A minibinder against a Bacteroides cyclophilin-like domain

Target sequence: MAEKQDIPMNQFQIVTDADYVYVEKGNSQGKITAEDLMEQMGLFRKTFTIPAGGQFELPFDSGLITVQNYSQNHDKSVAILYANGRGNVIVSAGTISFFSDVEDKICVINTGDKTKYIIKNRTAKDRAVKVTFIQ

Starting binder, 94 residues: GRRPGVTYDVEVVGEPLIRHMSDTDRYEVDLGVVVTERDPQGREPLIERRFSVAEVLPGGVTWATKAEAEAYAASLSAAEKQRLAEAWLRLEYN

Computed backbone of the complex, before any changes:
Amino acid sequence: MAEKQDIPMNQFQIVTDADYVYVEKGNSQGKITAEDLMEQMGLFRKTFTIPAGGQFELPFDSGLITVQNYSQNHDKSVAILYANGRGNVIVSAGTISFFSDVEDKICVINTGDKTKYIIKNRTAKDRAVKVTFIQ
Amino acid sequence: GRRPGVTYDVEVVGEPLIRHMSDTDRYEVDLGVVVTERDPQGREPLIERRFSVAEVLPGGVTWATKAEAEAYAASLSAAEKQRLAEAWLRLEYN
């Protein structure tokens, strides 16, 4: 492909969805995924499936978290997570455990001070969850 | 508690967790618990907590390696875990 000519910003479409965000820093131009930009701003939100016995690393070591377990009665929970693996559960749900690694539940834990939390599927089936985590 | 007639019970739940302490490069063993708050009206809310055995063991025991912490955690019987949890409960809710 031939080298592309720059498009002036006043010719860009205004969109409501994007895979990437254009960024500039000094004389450098680049792009960042929308997901990565949100995480740099302290916001993580994702719907995904955790395989039976599997886990997923969350991007923060602390903050406000909401977990919804679509696979089990759409259970939804809300908690404050501290960087030391402790915290407070604001809204509990029977299928979700915070701070403890419990058989037959979706578990939200960390294993080191100031380490990222994980969400772990201790159940025998794949579970679809929606997580919102704000640092 | 602060309320008259309220008592607390504790149950150990889940597996012990090994926690790395980044500032000392040592390891702690944590136990997960559920605390039941019992009041005269018969409501029994469940409170999820996690504590380090270092909070209740003499000398504040920690381990230099993950393997040593794992060996300690594996050595705990259900009765030993319960005794540790009850000791923690007394400190937290005394």
């Amino acid at each position: 492909m031939a080298e592309k000519q720059d498009i002036p910003m006043n010719q860009f479409q205004i969109v409501t969805d994007a895979d990437y965000v254009y960024v500039e820093k000094g004389n450098s131009q680049g792009k960042i995924t929308a997901e990565d930009l949100m995480e740099q701003m302290g916001l993580f939100r994702k719907t995904f499936t955790i395989p039976a016995g599997g886990q997923f690393e969350l991007p923060f070591d602390s903050g406000l978290i909401t977990v919804q377990n679509y696979s089990q009665n759409h259970d939804k929970s809300v908690a404050i997570l501290y960087a030391n693996g402790r915290g407070n559960v604001i809204v509990s749900a029977g299928t979700i455990s915070f701070f403890s690694d419990v058989e037959d539940k979706i578990c939200v834990i960390n294993t080191g001070d100031k380490t990222k939390y994980i969400i772990k599927n201790r159940t025998a089936k794949d579970r679809a969850v929606k997580v919102t985590f704000i640092q | 508690g602060r309320r008259p007639g309220v008592t607390y019970d504790v149950e150990v739940v889940g597996e012990p967790l090994i926690r790395h302490m980044s500032d000392t490069d040592r390891y702690e063993v944590d136990l997960g618990v559920v605390v039941t708050e019992r009041d005269p009206q018969g409501r029994e809310p469940l409170i999820e907590r996690r504590f380090s055995v270092a909070e209740v063991l003499p000398g504040g025991v920690t381990w230099a390696t993950k393997a040593e912490a794992e060996a300690y955690a594996a050595s705990l019987s259900a009765a030993e875990k319960q005794r540790l949890a009850e000791a923690w409960l007394r400190l937290e809710y005394n």

The target is a cyclophilin-like domain-containing protein from Bacteroides. The site spans its strand residues G85, R86, V89, F98 and I109 and the loop stretches F99 to V102 and N110 to D113. The binder meets it with a loop carrying V13 and E15, strand 2 (L17 to M21), strand 4 (E48 and R50) and the loop residue E55. All structures and changes in binding here come from computation, not experiment.

Under R50K, the interface is predicted to become far weaker. Binder R50 packs against target G85 and F99 and hydrogen-bonds to the backbone of F99 and N110, while its own backbone bonds to R86. With lysine, no reliable complex emerges. Perhaps a long side chain fits here only if its tip is as well paired as arginine's. The start remains the running best.

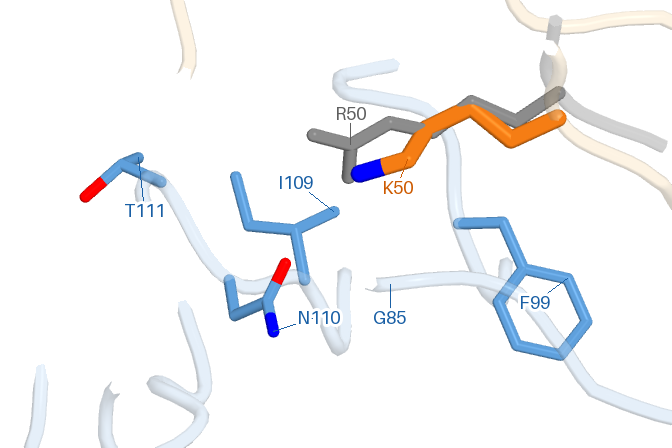
R50K near target G85, F99 and N110, with the old side chain gray, the new one orange and target residues blue. Dashes in these pictures mark polar contacts in a single prediction; the text counts only contacts that most of the models share.

A quick computational pass suggests that E48D is binding-neutral. On strand 4, aspartate keeps glutamate's contact with target V89 and its hydrogen bond to the F98 backbone. It adds packing against F98 and F99, while binder M21 loses touch with target D113. Either acid seems to serve, and E48 stays.

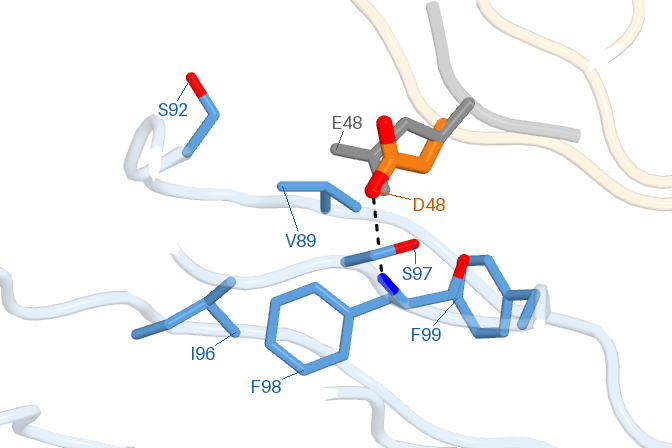
E48D beside target V89, F98 and F99.

When introduced into this binder, R49I has almost no predicted effect. Arginine only grazes target G87, N88 and S100, and isoleucine only S100, so there is probably little at stake. Neighboring R50 loses its bond to the F99 backbone at no evident cost. The mutation is not kept.

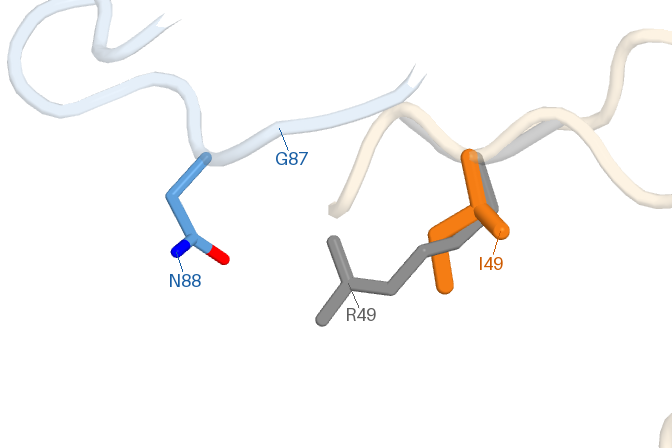
R49I with target G87 and N88.

Between the running best and the E55Q variant, neither is the clearly better predicted binder. A salt bridge to target R86 becomes a hydrogen bond, and binder D23 comes near the like-charged target D113. A neutral polar partner for R86 appears sufficient here, but the running best is unchanged.

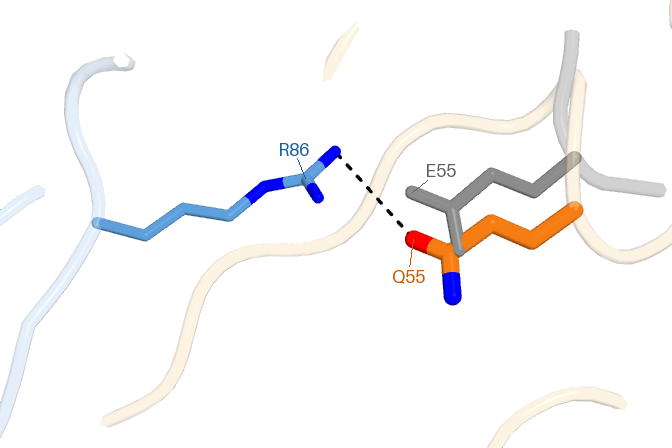
E55Q and target R86.

Upon G32P, the complex is expected to form far less readily. Binder G32, in strand 3, lightly brushes target S100, and the variant has no dependable placement. Proline adds bulk and removes a backbone NH, either of which could disturb a strand lying this close to the target.

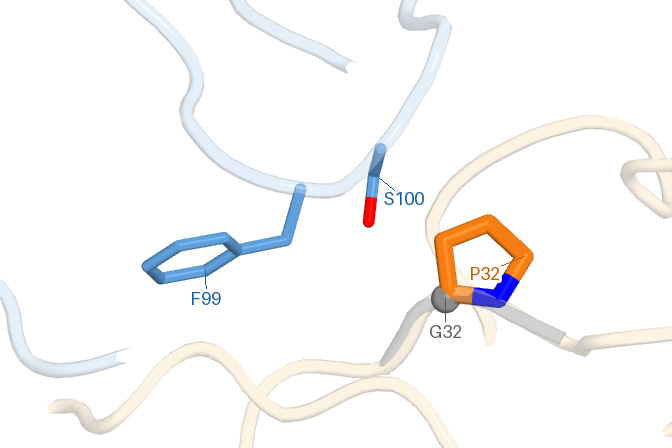
G32P laid onto the earlier design's pose, near target F99 and S100.

The model says G14K greatly weakens the interface. This loop glycine makes only glancing contact with target D101 and V102. Lysine might seem a good partner for D101, yet the variant finds no convincing binding mode. The loop may need glycine's small size or its backbone freedom.

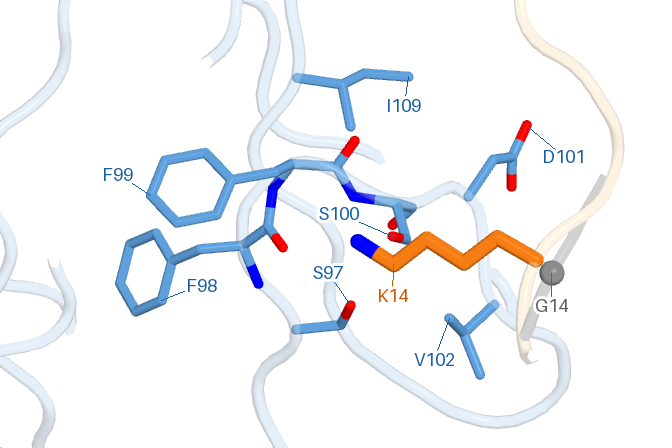
G14K laid onto the earlier design's pose, near target S100, D101 and V102.

Under P45K, the predicted interface becomes stronger. Neither proline nor lysine at this strand 4 position holds a steady contact with the target, so contacts do not explain the gain. Proline generally suits strands poorly, and replacing it may help the binder's own fold. The P45K design becomes the running best.

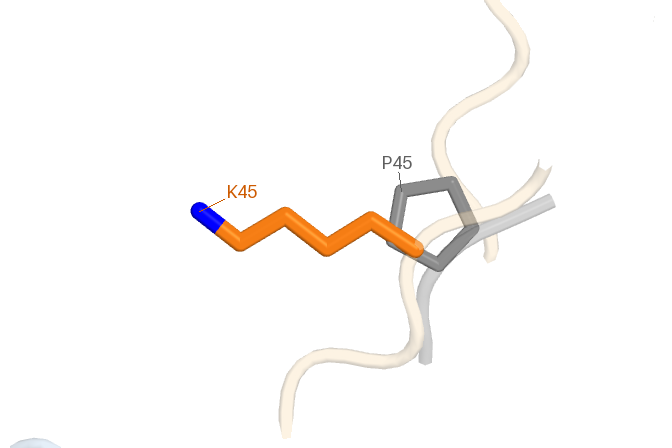
P45K, with no target residue close enough to be drawn.

On a quick computational pass, R50W seems to hurt binding badly. Arginine's contacts around target G85, F99 and N110 give way to a complex that cannot be modelled with confidence. The broad, rigid indole is probably too large for this space.

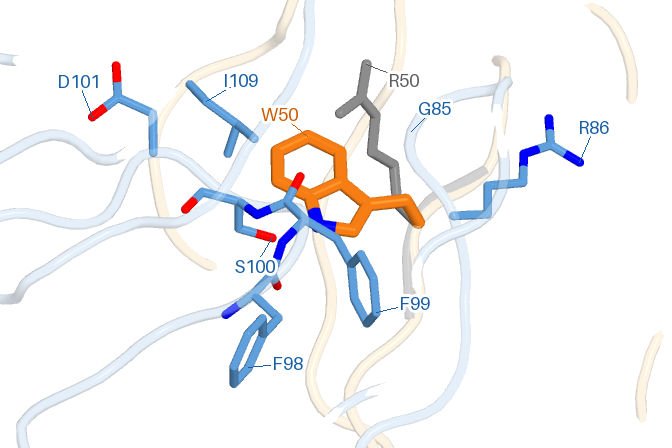
R50W laid onto the earlier design's pose, among target G85, R86, F99 and I109.

Introducing F51Q impairs predicted binding. Both residues merely skim target R86, but binder M21 loses its packing on D113 and R50 its bond to the F99 backbone. Those losses also appeared in neutral designs, so they are a doubtful explanation. Phenylalanine may instead support strand 4 within the binder, and it stays.

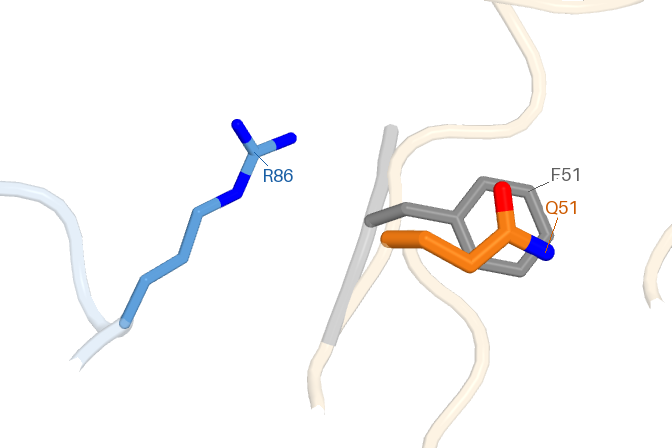
F51Q next to target R86.

Of the running best and the G32L variant, the running best is by far the better predicted binder. Where glycine just reaches target S100, leucine leaves the docking uncertain. Since leucine keeps the backbone NH that proline lacks, crowding looks like the shared problem.

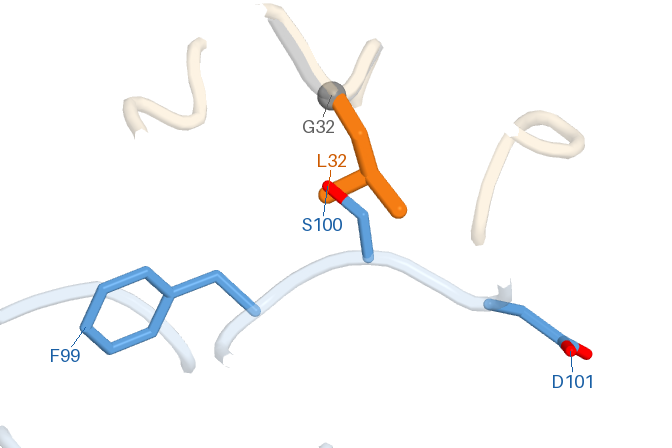
G32L laid onto the earlier design's pose, near target F99, S100 and D101.

Upon E15V, the complex is predicted to form more readily. In the running best, binder E15 makes a backbone-to-backbone hydrogen bond with target D101 and a salt bridge with R122, but its charge also sits close to that of D101. Valine keeps the backbone bond and packs against D101. Removing the repulsion and adding this packing apparently outweigh losing both the R122 bridge and one between binder D23 and target K114. The running best now carries E15V/P45K.

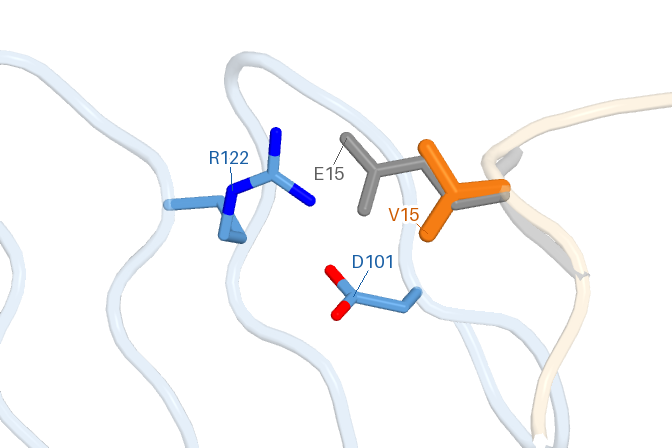
E15V with target D101 and R122.

The model says V15P weakens the interface. Proline still packs against target D101, but it has no NH to donate, and the backbone hydrogen bond disappears. Binder L17 and M21 also lose their packing on I109 and D113, although the D23 bridge to K114 returns. The backbone bond likely helps seat the following strand, and V15 stays.

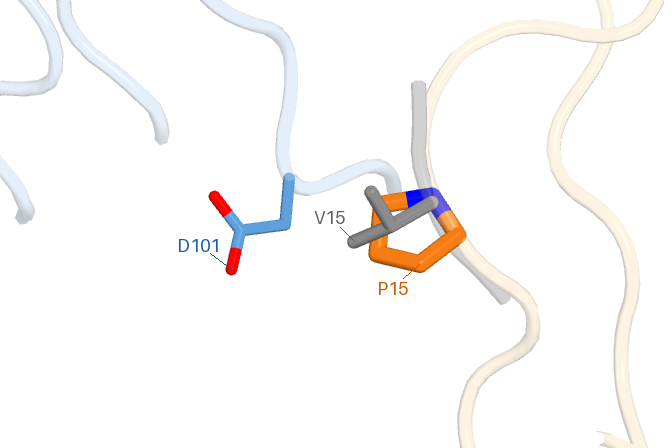
V15P against target D101.

Under E48R, the modelled interface becomes much weaker. Glutamate lies against target V89 and F99 and bonds to the F98 backbone, whereas the arginine variant settles into no credible complex. Given that aspartate is tolerated, the site probably wants a compact acceptor for a backbone NH, and arginine is a long, positively charged donor.

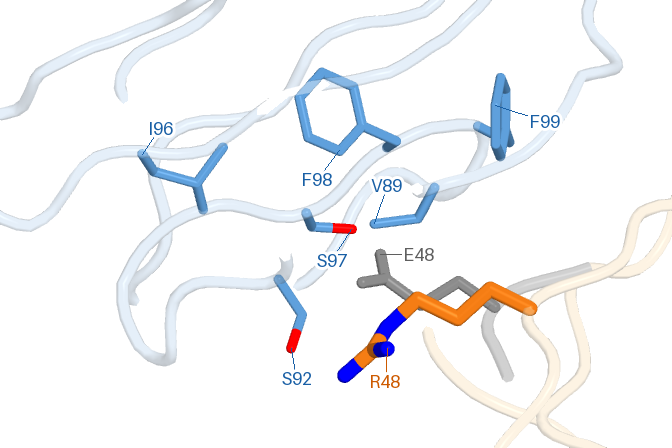
E48R near target V89, F98 and F99.

A quick computational look at G32H suggests that it hurts binding severely. Glycine's light touch on target S100 is replaced by an unreliable fit for the whole binder. A flat, polar ring seems to find no more room than leucine does.

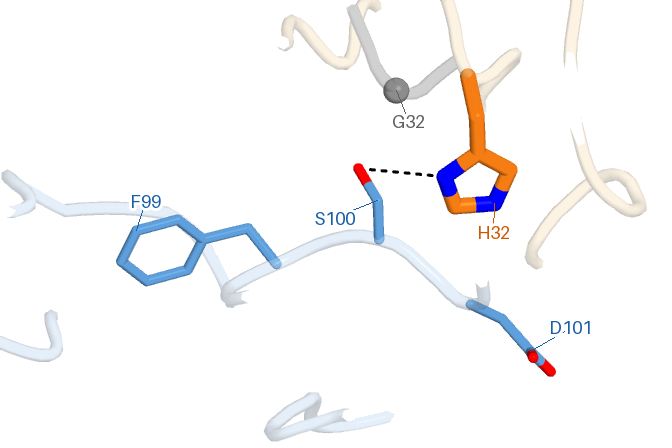
G32H beside target F99, S100 and D101.

When introduced into the running best, G32Q sharply impairs predicted binding. Glutamine is flexible and could in principle hydrogen-bond to target S100, but again no trustworthy arrangement results. Such different replacements faring alike suggests that glycine is valuable for the space it leaves.

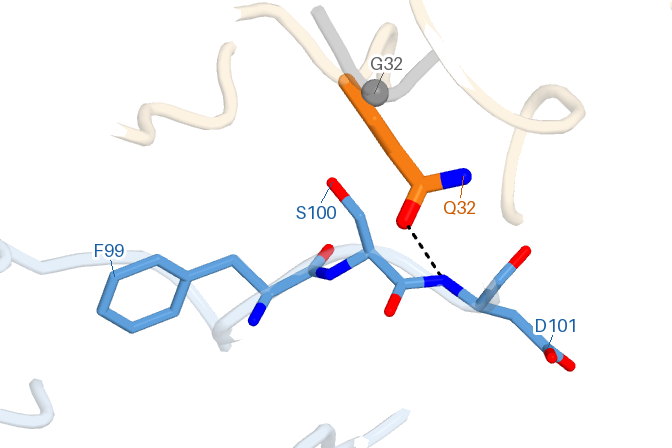
G32Q beside target F99, S100 and D101.

Comparing the running best with the R19I variant, the prediction strongly favors the running best. Binder R19, on strand 2, lies across target T111 and G112 and forms a salt bridge with D113, despite the nearby positive charge of R86. With isoleucine the binding mode is unresolved. A short, branched hydrocarbon presumably cannot reach or satisfy this polar patch.

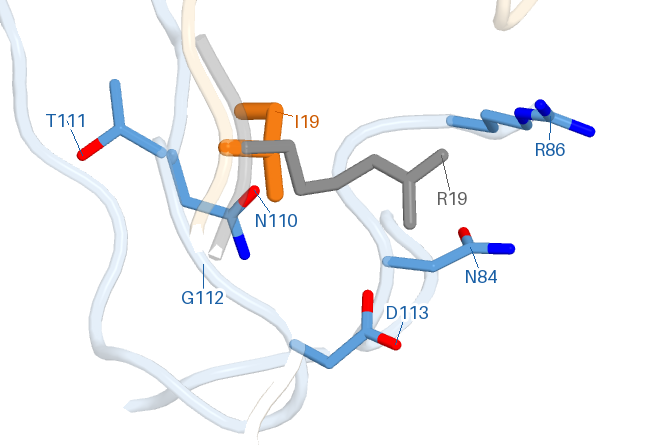
R19I laid onto the earlier design's pose, near target R86, T111, G112 and D113.

Upon G14F, the complex is expected to form much less readily. Glycine's faint contacts with target D101 and V102 give way to a poorly defined complex. An aromatic ring fares as lysine does, which points to size or backbone shape more than charge.

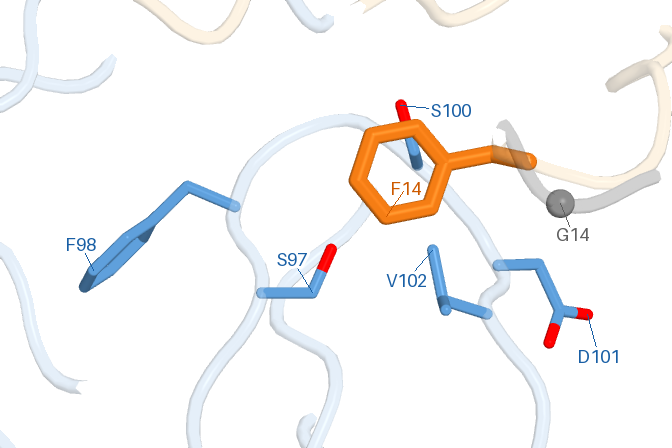
G14F laid onto the earlier design's pose, near target S100, D101 and V102.

The model says R50A strengthens the interface. Alanine keeps the backbone hydrogen bond to target R86 and the packing on F99, while giving up arginine's packing on G85 and its bonds to the backbone of G85, F99 and N110. Binder R19 trades its D113 salt bridge for hydrogen bonds to N110 and the N84 backbone, and the backbone of binder S22 now bonds to D113. The salt bridge from E55 to R86 is lost. A plausible reading is that arginine's bonds only compensate for fitting a large, charged group into a tight space, a cost that lysine and tryptophan cannot repay and alanine avoids. R50A is kept.

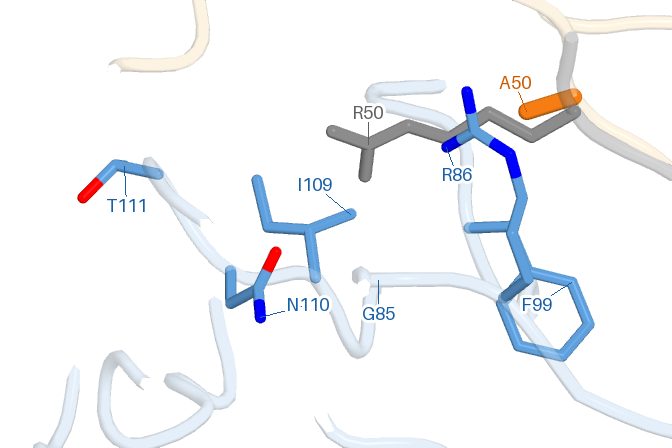
R50A among target G85, R86, F99 and N110.

The best design overall is E15V/P45K/R50A. It is predicted to bind far better than the start, with a confidently modelled interface.

Final sequence: GRRPGVTYDVEVVGVPLIRHMSDTDRYEVDLGVVVTERDPQGREKLIERAFSVAEVLPGGVTWATKAEAEAYAASLSAAEKQRLAEAWLRLEYN

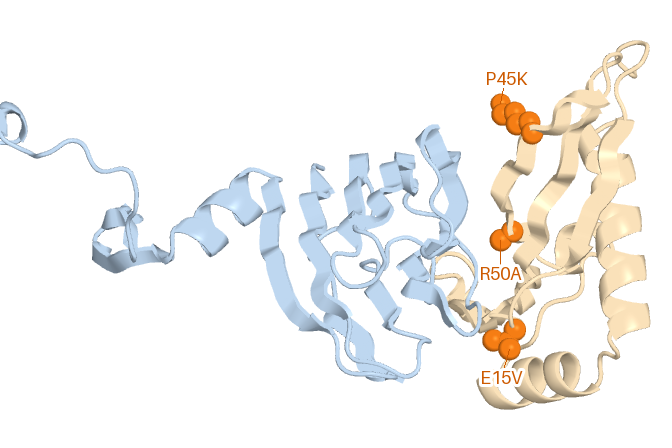
The whole final complex, with the target pale blue, the binder pale orange and the side chains that differ from the start as orange spheres.

For this target, the predictions favor an interface built on backbone hydrogen bonds, from binder V15 to target D101, H20 to T111 and D113, S22 to D113, and A50 to R86. Around these, binder V13, L17 and M21 pack against target V102, I109 and D113, and salt bridges join binder D23 to K114 and D30 to R86, though none of these side chains is mutated here. Position 15 does best with a small nonpolar residue that keeps its NH, and position 50 with alanine. Position 19 favors arginine's long polar reach toward the N110 loop, and position 48 an acid facing the F98 backbone. Off the main contact surface, lysine is preferred to proline at 45 and phenylalanine to glutamine at 51, while 49 and 55 tolerate the changes tried.

The predictions argue against replacing the glycines at 14 and 32, however slight their contacts look. They also disfavor proline at 15, isoleucine at 19, arginine at 48, and lysine or tryptophan at 50.